The target is a Tubby C 2 family protein, or possibly one domain of it: MSEFFIQEQQLSNVTRTLVKDEDGKSLFLLVGRWGTRGDALSLYTMSGELVASIRQTSFAFGSRFELYKGFEKVGVLRKILNLNADFYYIQHMHWTVLGDIKNHRYSIYQVNHKVMAMSKATLFSGDYFSLDVTNDEDAPLCICVAAVLDYWLYNKKKKQDHKPIIGWGTC

The starting binder is a nanobody: EVQLVESGGGLVQPGGSLTLSCAASGFTGILPAMAWYRQAPGKKRELVAFIVFTGSANYMDSVKGRFTISRDNAKNSVYLQMNSLRAEDTAVYYCAAFEADADDFSWGQGTLVTVSS

Predicted starting complex, target first:
């Protein structure tokens, strides 16, 4: 039942961003290099404890990611169906990501339970992603999922500056 | 192993209606999504509509407003209500499901829908 705020940072070689509460207090540090098989984003407490990570386990962008709580693999994020809205599913956790991911208006569900809702916020200090998390224990994994979905779309577009966007249809 | 059985296909006149049904059995856990695909002769199979276990439904543009997908989670069944049918809707319709911990989709055998005078 808490909101978490992430300011977007450039991810070409190094990602470092703070996750804050609604009062601006830093709660987590998100760190990682992204773009190839084996890369991961890792979420640490401000005291340096690893609480969650998400690792790319396929060669294709957006096809398969493993989620970790500490060092324990807890789920696998897969893109399952795509029409006018994407359907991503996190196996083993039974989380479903639904909505307009490109425009940062989406939610995560477990069965009929809303786990998290994503929206954008513009603050005096910049643009933020607002994650409204129902159960605070789920926040580390929600943050990892949100970061990967946003970073993959952004970085795929950047890495294809020499190609038309329509080249995305290679699945 | 998930098994999917479609029914409800047939011959119908343009502007007519038809309801397809698909019953799923032989699985454990949750079916996160169920879908209808179709394949016309000589064409690639295409995703028509899908529905997730929350009830959220999505459609291809050409059937939006004419087709309605629904599911009954208690019966593990998915339905496709097809209204205002056109000749271009003629195809074999396939039910598909994604089991929560499976690597692949499960497919039904297909049911033929023919829209003709």
């Amino acid at each position: 039942m808490s909101e978490f705020f992430i300011q977007e940072q450039q991810l070409s070689n190094v990602t470092r961003t703070l996750v804050k509460d609604e009062d601006g207090k830093s709660l987590f540090l998100l760190v990682g290099r992204w773009g190839t098989r084996g890369d991961a984003l890792s979420l640490y407490t401000m005291s340096g404890e690893l609480v969650a990570s998400i690792r790319q386990t396929s060669f294709a962008f957006g096809s398969r990611f493993e989620l970790y709580k500490g060092f324990e693999k807890v789920g696998v994020l897969r893109k399952i169906l795509n029409l006018n809205a994407d359907f991503y599913y996190i196996q083993h956790m039974h989380w479903t990501v639904l909505g307009d991911i490109k425009n940062h208006r989406y939610s995560i569900y477990q069965v009929n339970h809303k786990v998290m809702a994503m929206s954008k916020a513009t603050l005096f200090s910049g643009d933020y992603f607002s994650l409204d998390v129902t159960n605070d224990e789920d926040a580390p994994l929600c943050i990892c999922v949100a970061a990967v979905l946003d970073y993959w779309l952004y970085n795929k577009k950047k890495k294809q500056d020499h190609k038309p966007i329509i080249g995305w249809g290679t699945c | 192993e998930v098994q999917l059985v479609e029914s409800g296909g047939g011959l119908v006149q343009p502007g007519g209606s038809l309801t397809l049904s698909c019953a799923a059995s032989g699985f454990t856990g949750i079916l996160p999504a169920m879908a209808w695909y179709r394949q016309a002769p000589g064409k690639k199979r295409e995703l028509v509509a899908f529905i997730v276990f929350t009830g959220s439904a999505n459609y291809m543009d050409s059937v939006k407003g004419r087709f309605t997908i629904s599911r009954d989670n208690a019966k593990n069944s998915v339905y496709l209500q097809m209204n205002s049918l056109r000749a271009e809707d003629t195809a074999v319709y396939y039910c598909a499901a994604f089991e929560a911990d499976a690597d692949d989709f499960s497919w039904g055998q297909g049911t033929l829908v023919t829209v003709s005078s």

The site spans target strands bearing Ile80, Leu81, Phe87, Tyr89 and Leu98 alongside polar Gln91 and His94, and loops bearing Leu83, Asn84, Val111 and Asn112. Numbering runs sequentially along each chain, not by an antibody scheme. Every structure and outcome here is a computed prediction, with nothing measured at the bench. Each step mutates the running best binder and is compared with it.

## Step 1: P32D

What happens when P32D replaces a CDR1 proline resting against target Tyr89? Binding is predicted to weaken, and no reliable pose emerges. A charge may be poorly tolerated beside this aromatic ring.

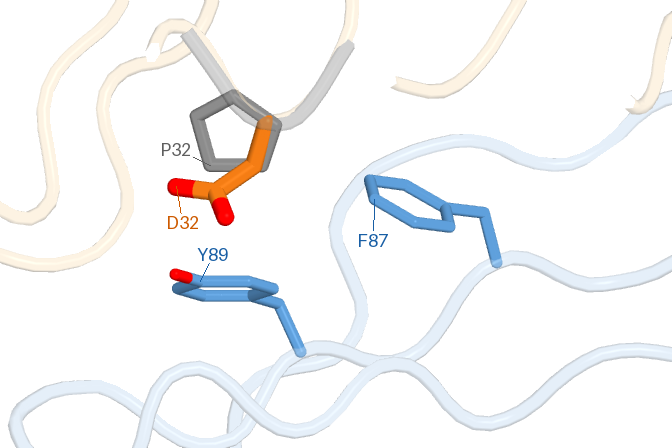
P32D is overlaid on the earlier pose, with the old side chain gray, the new one orange, and target Phe87 and Tyr89 blue. The close-ups each come from a single predicted structure, whose polar contacts are dashed; the description keeps to bonds found in a majority of the models.

## Step 2: T54V, A100L, D101G

Binder Thr54 grazes target Leu98 and Val111, binder Ala100 meets target Tyr89, and binder Asp101 hydrogen-bonds to target His92. How do T54V, A100L and D101G fare? Together they are predicted to weaken binding. Without a dependable pose, contacts cannot explain why.

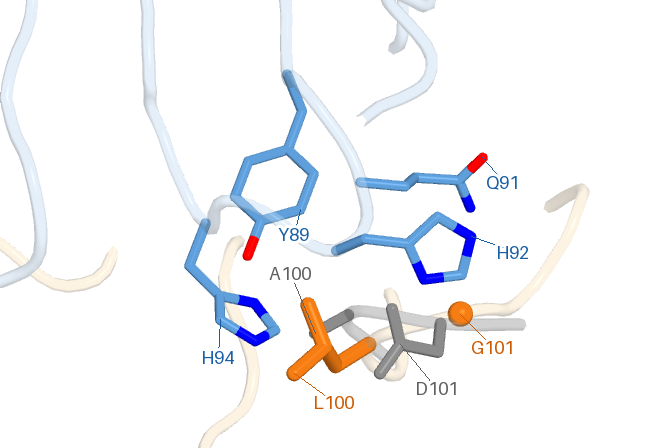
A100L and D101G are overlaid on the earlier pose near target Tyr89, Gln91, His92 and His94.

## Step 3: A33L, T54V, A100N

What if T54V, near target Leu98 and Val111, comes with A33L and A100N, replacing alanines against target Phe87 and Tyr89? Predicted binding stays about level, so the starting design remains the running best. Binder Leu33 keeps target Phe87, binder Val54 reaches target Asn112, and binder Asn100 hydrogen-bonds to target Tyr89 and His94. Lost framework contacts with target Leu81 and Asn84 may offset these gains.

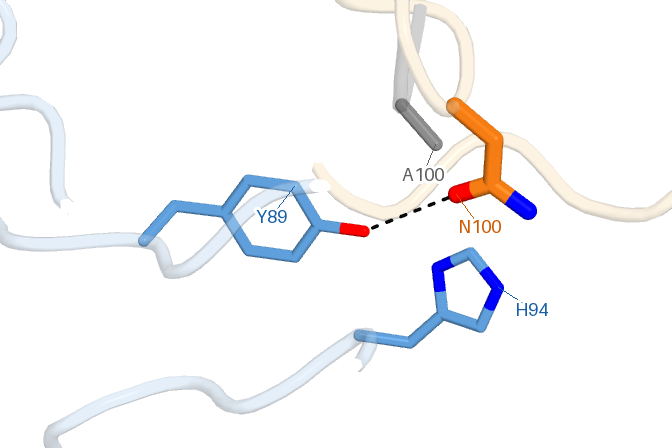
A100N is shown with target Tyr89 and His94.

## Step 4: Y59H

Does Y59H matter, given that this framework tyrosine bonds to target Asn84 through its backbone? The mutation is predicted to weaken binding and leaves the pose uncertain. Histidine offers the same backbone, so that contact does not explain the loss.

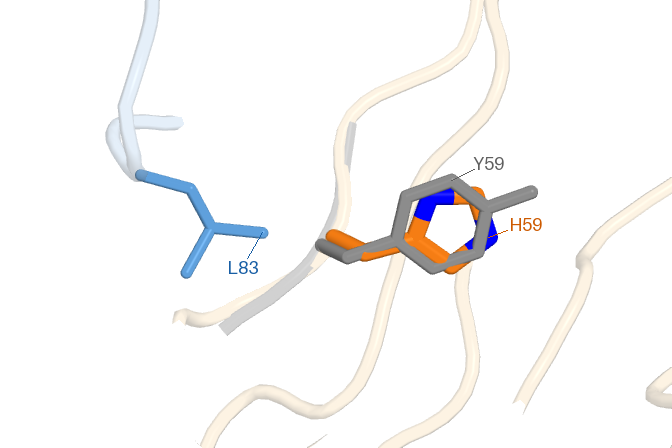
Y59H is overlaid on the earlier pose beside target Leu83.

## Step 5: F50I

What does F50I do to a CDR2 position lying against target Leu81, Leu83 and Phe87? Weaker binding is predicted, with no trustworthy placement of the binder. Isoleucine is also hydrophobic, but probably cannot span this patch as the broad ring does.

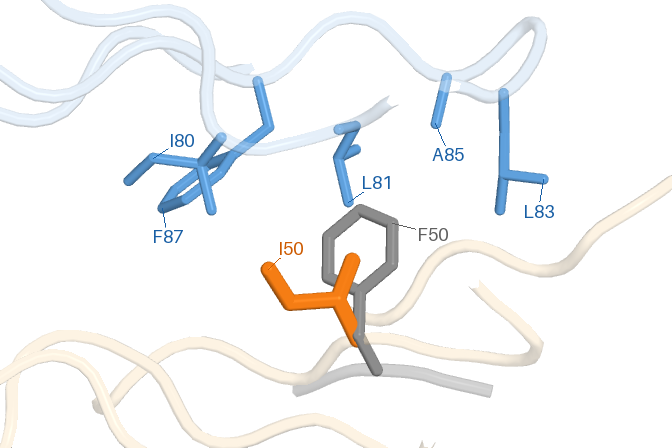
F50I appears among target Ile80, Leu81, Leu83, Ala85 and Phe87.

## Step 6: T54V

How does T54V behave alone, where threonine skims target Leu98 and Val111? It is predicted to strengthen binding and is carried forward. Valine lightly touches both, plus target Tyr109 and Asn112. Trading a hydroxyl for a methyl preserves shape and probably suits these mostly nonpolar neighbours.

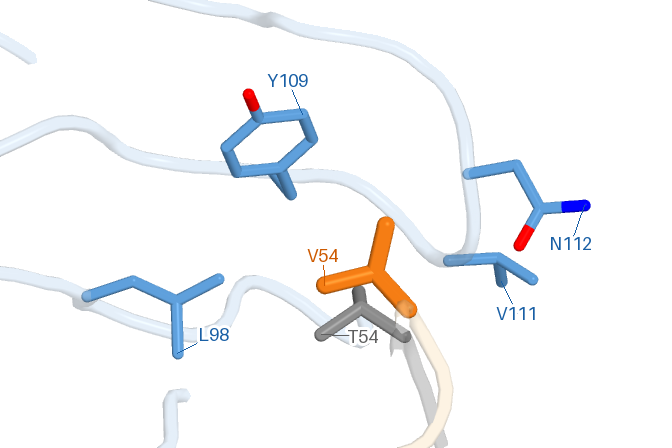
T54V is shown with target Leu98, Tyr109, Val111 and Asn112.

## Step 7: A33L, F53L, A100D

What follows from A33L, F53L and A100D, at positions touching target Phe87, Val111 and Tyr89, respectively? Predicted binding strengthens, and all three join the running best. Both leucines keep their partners, while binder Asp100 hydrogen-bonds to target Tyr89 and His94, with further bonds involving backbone atoms to target Gln91 and His92. This network may outweigh lost packing on target Leu81, though no mutation is isolated.

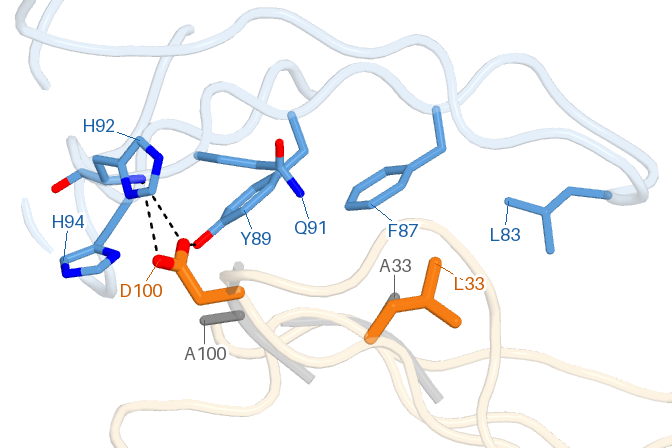
A100D and A33L appear with target residues including Phe87, Tyr89 and His94.

## Step 8: I30P, N58S, D101G

Binder Ile30 leans on target His94, while binder Asn58 and Asp101 hydrogen-bond to target Asn84 and His92. What do I30P, N58S and D101G bring? The set is predicted to weaken binding. Proline keeps its contact, but serine and glycine only brush target Ala85 and Gln91, so the missing hydrogen bonds may be responsible.

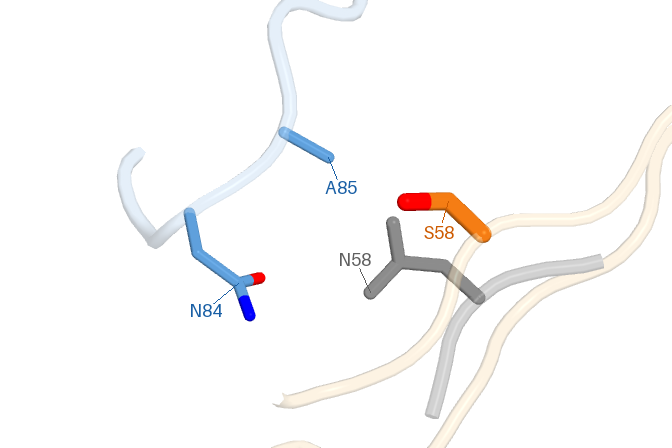
N58S is shown beside target Asn84 and Ala85.

## Step 9: D101G

What about D101G alone, removing the side chain bonded to target His92? The prediction is weaker binding. Glycine scarcely reaches target Gln91, and some packing on target Leu83, Asn84 and Leu98 disappears. In this setting, nothing seems to replace the lost bond.

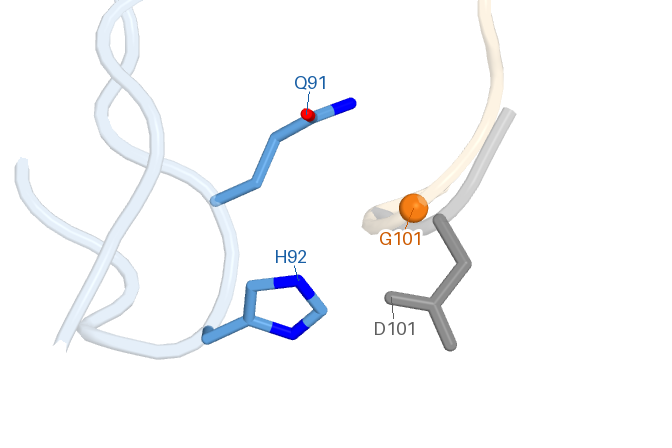
D101G is shown with target Gln91 and His92.

## Step 10: P32L, L33A, V54T

How does the binder respond to P32L against target Tyr89, L33A against target Phe87, and V54T against target Leu98 and Asn112? Binding is predicted to weaken. The first two positions keep their partners, while threonine meets target Tyr109. Contacts lost elsewhere with target His94 and Asn84 may contribute, as may undoing step 6.

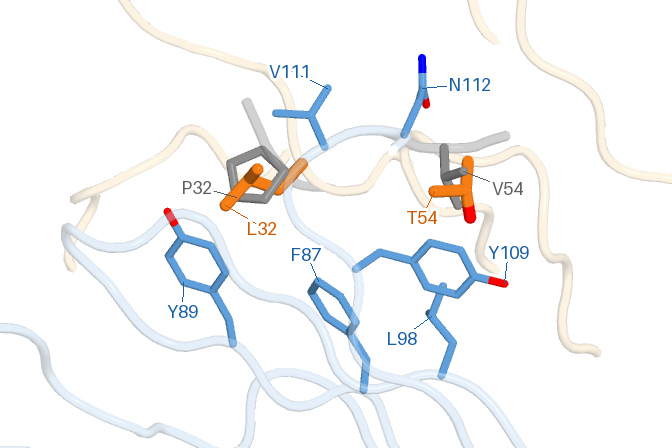
V54T and P32L appear with target residues including Tyr89, Leu98 and Tyr109.

## Step 11: S56T

What does S56T change where serine just reaches target Leu98? Predicted binding is essentially unchanged, and serine stays. Threonine makes the same glancing contact, suggesting its extra methyl has little to engage.

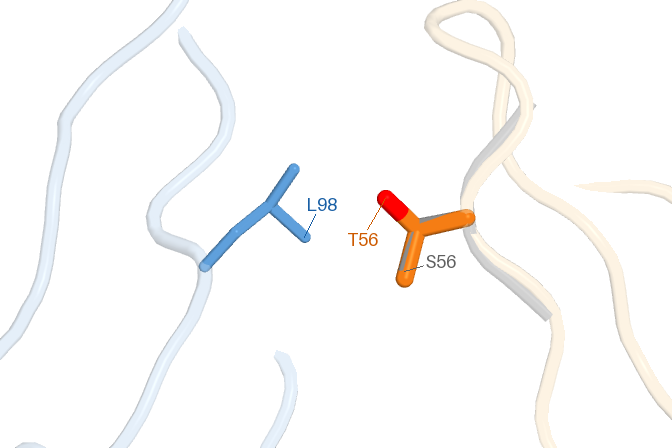
S56T is shown beside target Leu98.

## Step 12: P32L, V52A, D101G

Binder Pro32 touches target Tyr89, binder Val52 sits against target Phe87 and Leu98, and binder Asp101 bonds to target His92. What comes of P32L, V52A and D101G? They are predicted to strengthen binding greatly, giving a new running best.

The pose shifts. Binder Leu32 spans target Tyr89 and Val111, the alanine only grazes its neighbours, and the backbone of binder Gly101 hydrogen-bonds to target Tyr89. Binder Asp103 gains a bond to target Gln91, and binder Phe105 gains packing on target Leu81. P32L and D101G both appeared in losing designs, so context matters. Perhaps the smaller alanine lets the binder settle where they become useful, but V52A is not tested alone.

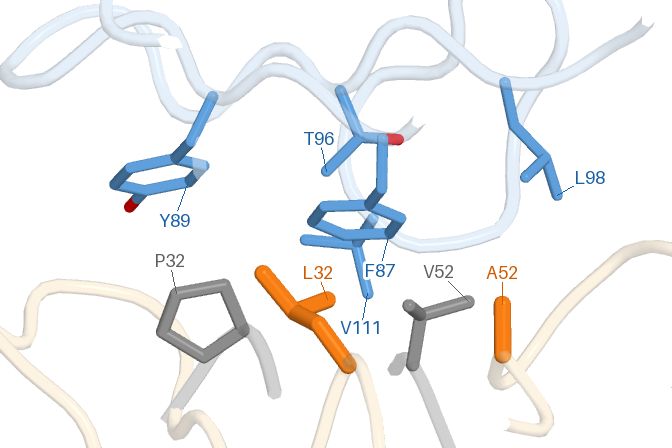
P32L and V52A appear with target Phe87, Tyr89, Thr96, Leu98 and Val111.

## Step 13: I30T, F50V, L53V

Binder Ile30 contacts target Val111, binder Phe50 covers target Leu81, Ala85 and Leu98, and binder Leu53 meets target Val111 and Asn112. Where do I30T, F50V and L53V lead? They are predicted to weaken binding. Threonine keeps its partner, but binder Val50 rests only on target Phe87 and binder Val53 only on target Asn112. Reduced hydrophobic coverage is a plausible cause, echoing F50I.

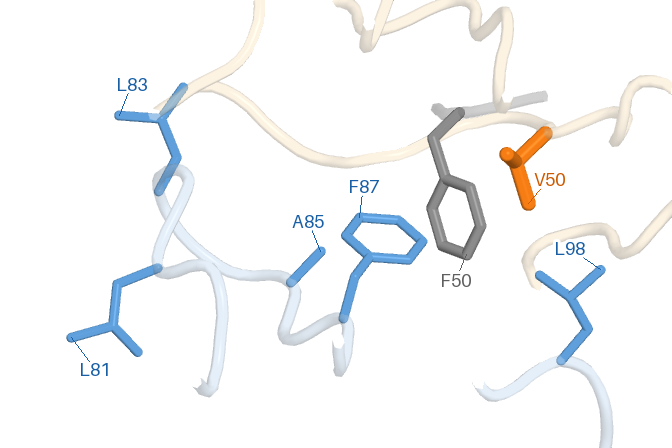
F50V is shown among target Leu81, Leu83, Ala85, Phe87 and Leu98.

## Step 14: A52T

What is the effect of A52T, where alanine lightly touches target Phe87 and Leu98? Predicted binding weakens sharply. Threonine touches them just as lightly, and binder Val54 loses target Asn112, which hardly explains so large a drop. A branched side chain, like the earlier valine, may fit the shifted pose poorly.

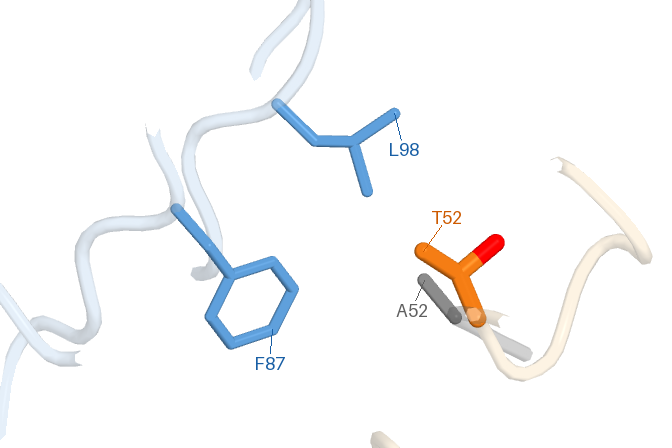
A52T is shown with target Phe87 and Leu98.

## Step 15: L32W

How does L32W fare in place of the leucine bridging target Tyr89 and Val111? It is predicted to weaken binding severely, and no convincing pose remains. Tryptophan is probably too bulky for a space that accepts proline or leucine.

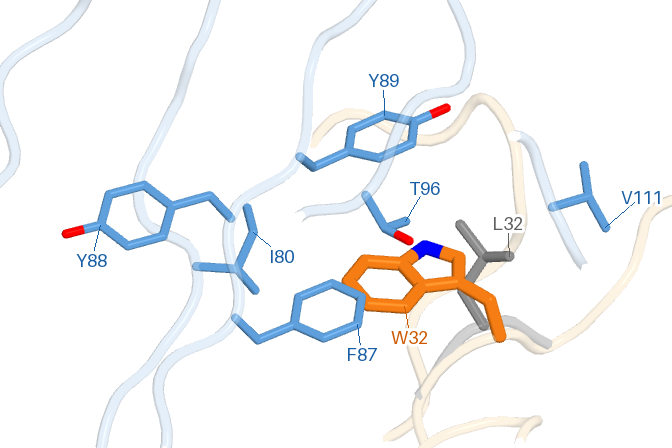
L32W is overlaid on the earlier pose near target residues including Phe87, Tyr89 and Val111.

## Step 16: L32P, V54T, D100A

Binder Leu32 contacts target Tyr89 and Val111, binder Val54 meets target Tyr109 and Asn112, and binder Asp100 bonds to target Tyr89 and His94. What if L32P, V54T and D100A restore the starting residues? Far weaker binding is predicted, with the pose unresolved. Giving up packing and hydrogen bonds together is a likely cause, though their shares are unknown.

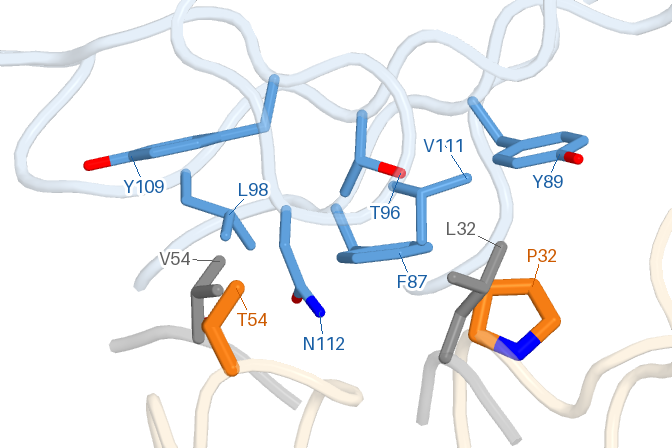
V54T and L32P appear with target residues including Tyr89, Tyr109, Val111 and Asn112.

## Step 17: L53W, V54F, F98I

Binder Leu53 and Val54 together cover target Tyr109, Val111 and Asn112, while binder Phe98 lies against target Ile80 and Tyr89. What do L53W, V54F and F98I do? They are predicted to weaken binding greatly, and the binder cannot be placed reliably. Crowding in CDR2, losing the CDR3 ring, or both could be responsible.

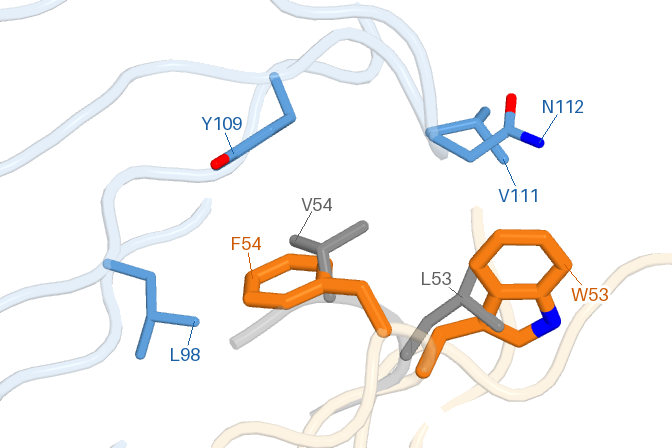
V54F and L53W are overlaid on the earlier pose near target Leu98, Tyr109, Val111 and Asn112.

## Step 18: N58H, D100M, G101I

Binder Asn58 skims target Asn84 and Ala85, binder Asp100 bonds to target Tyr89 and His94, and binder Gly101 bonds to that tyrosine through its backbone. How do N58H, D100M and G101I compare? Predicted binding falls steeply. Histidine meets target Ala85 and methionine meets target His94, but isoleucine finds no lasting partner. The lost hydrogen bonds probably matter, even though binder Asp103 gains one to target Tyr89.

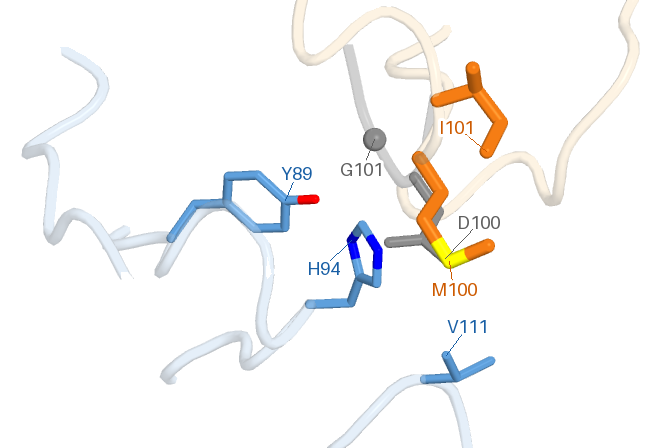
D100M and G101I are shown with target Tyr89, His94 and Val111.

## What this target wants

The overall best comes from step 12 and is predicted to bind far more strongly than the start. It carries P32L, A33L, V52A, F53L, T54V, A100D and D101G: EVQLVESGGGLVQPGGSLTLSCAASGFTGILLLMAWYRQAPGKKRELVAFIALVGSANYMDSVKGRFTISRDNAKNSVYLQMNSLRAEDTAVYYCAAFEDGADDFSWGQGTLVTVSS

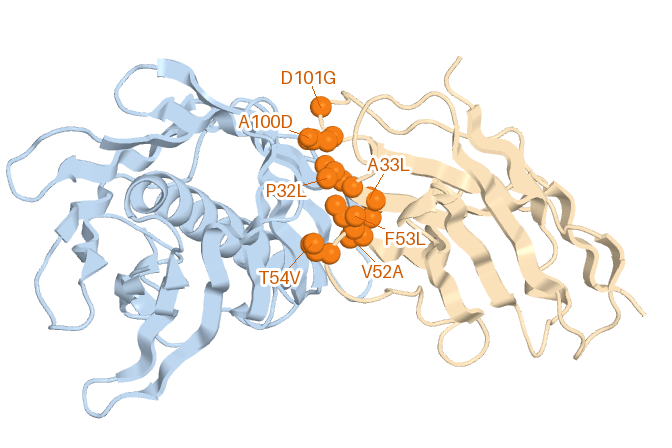
The whole final complex shows the target in pale blue, the binder in pale orange, and side chains changed from the start as orange spheres.

The predictions favor broad hydrophobic coverage. Binder Leu33, Leu47, Phe50, Phe98 and Phe105 cover the target patch around Ile80, Leu81 and Phe87, with the clearest case for a ring at position 50. Medium-sized aliphatic side chains at binder positions 30, 32, 53 and 54 meet target Tyr89, Tyr109, Val111 and Asn112. Binder Asp100 and Asp103 add hydrogen bonds to target Tyr89, His94 and Gln91.

They also favor alanine at binder position 52 and glycine at 101 when combined with leucine at 32, although only T54V shows a predicted gain alone. On the binder, they argue against aspartate or tryptophan at 32, smaller aliphatic residues at 50, threonine at 52 and histidine at 59. Less certainly, since these come from combined mutations, they discourage paired large aromatics at 53 and 54 and nonpolar residues at 100.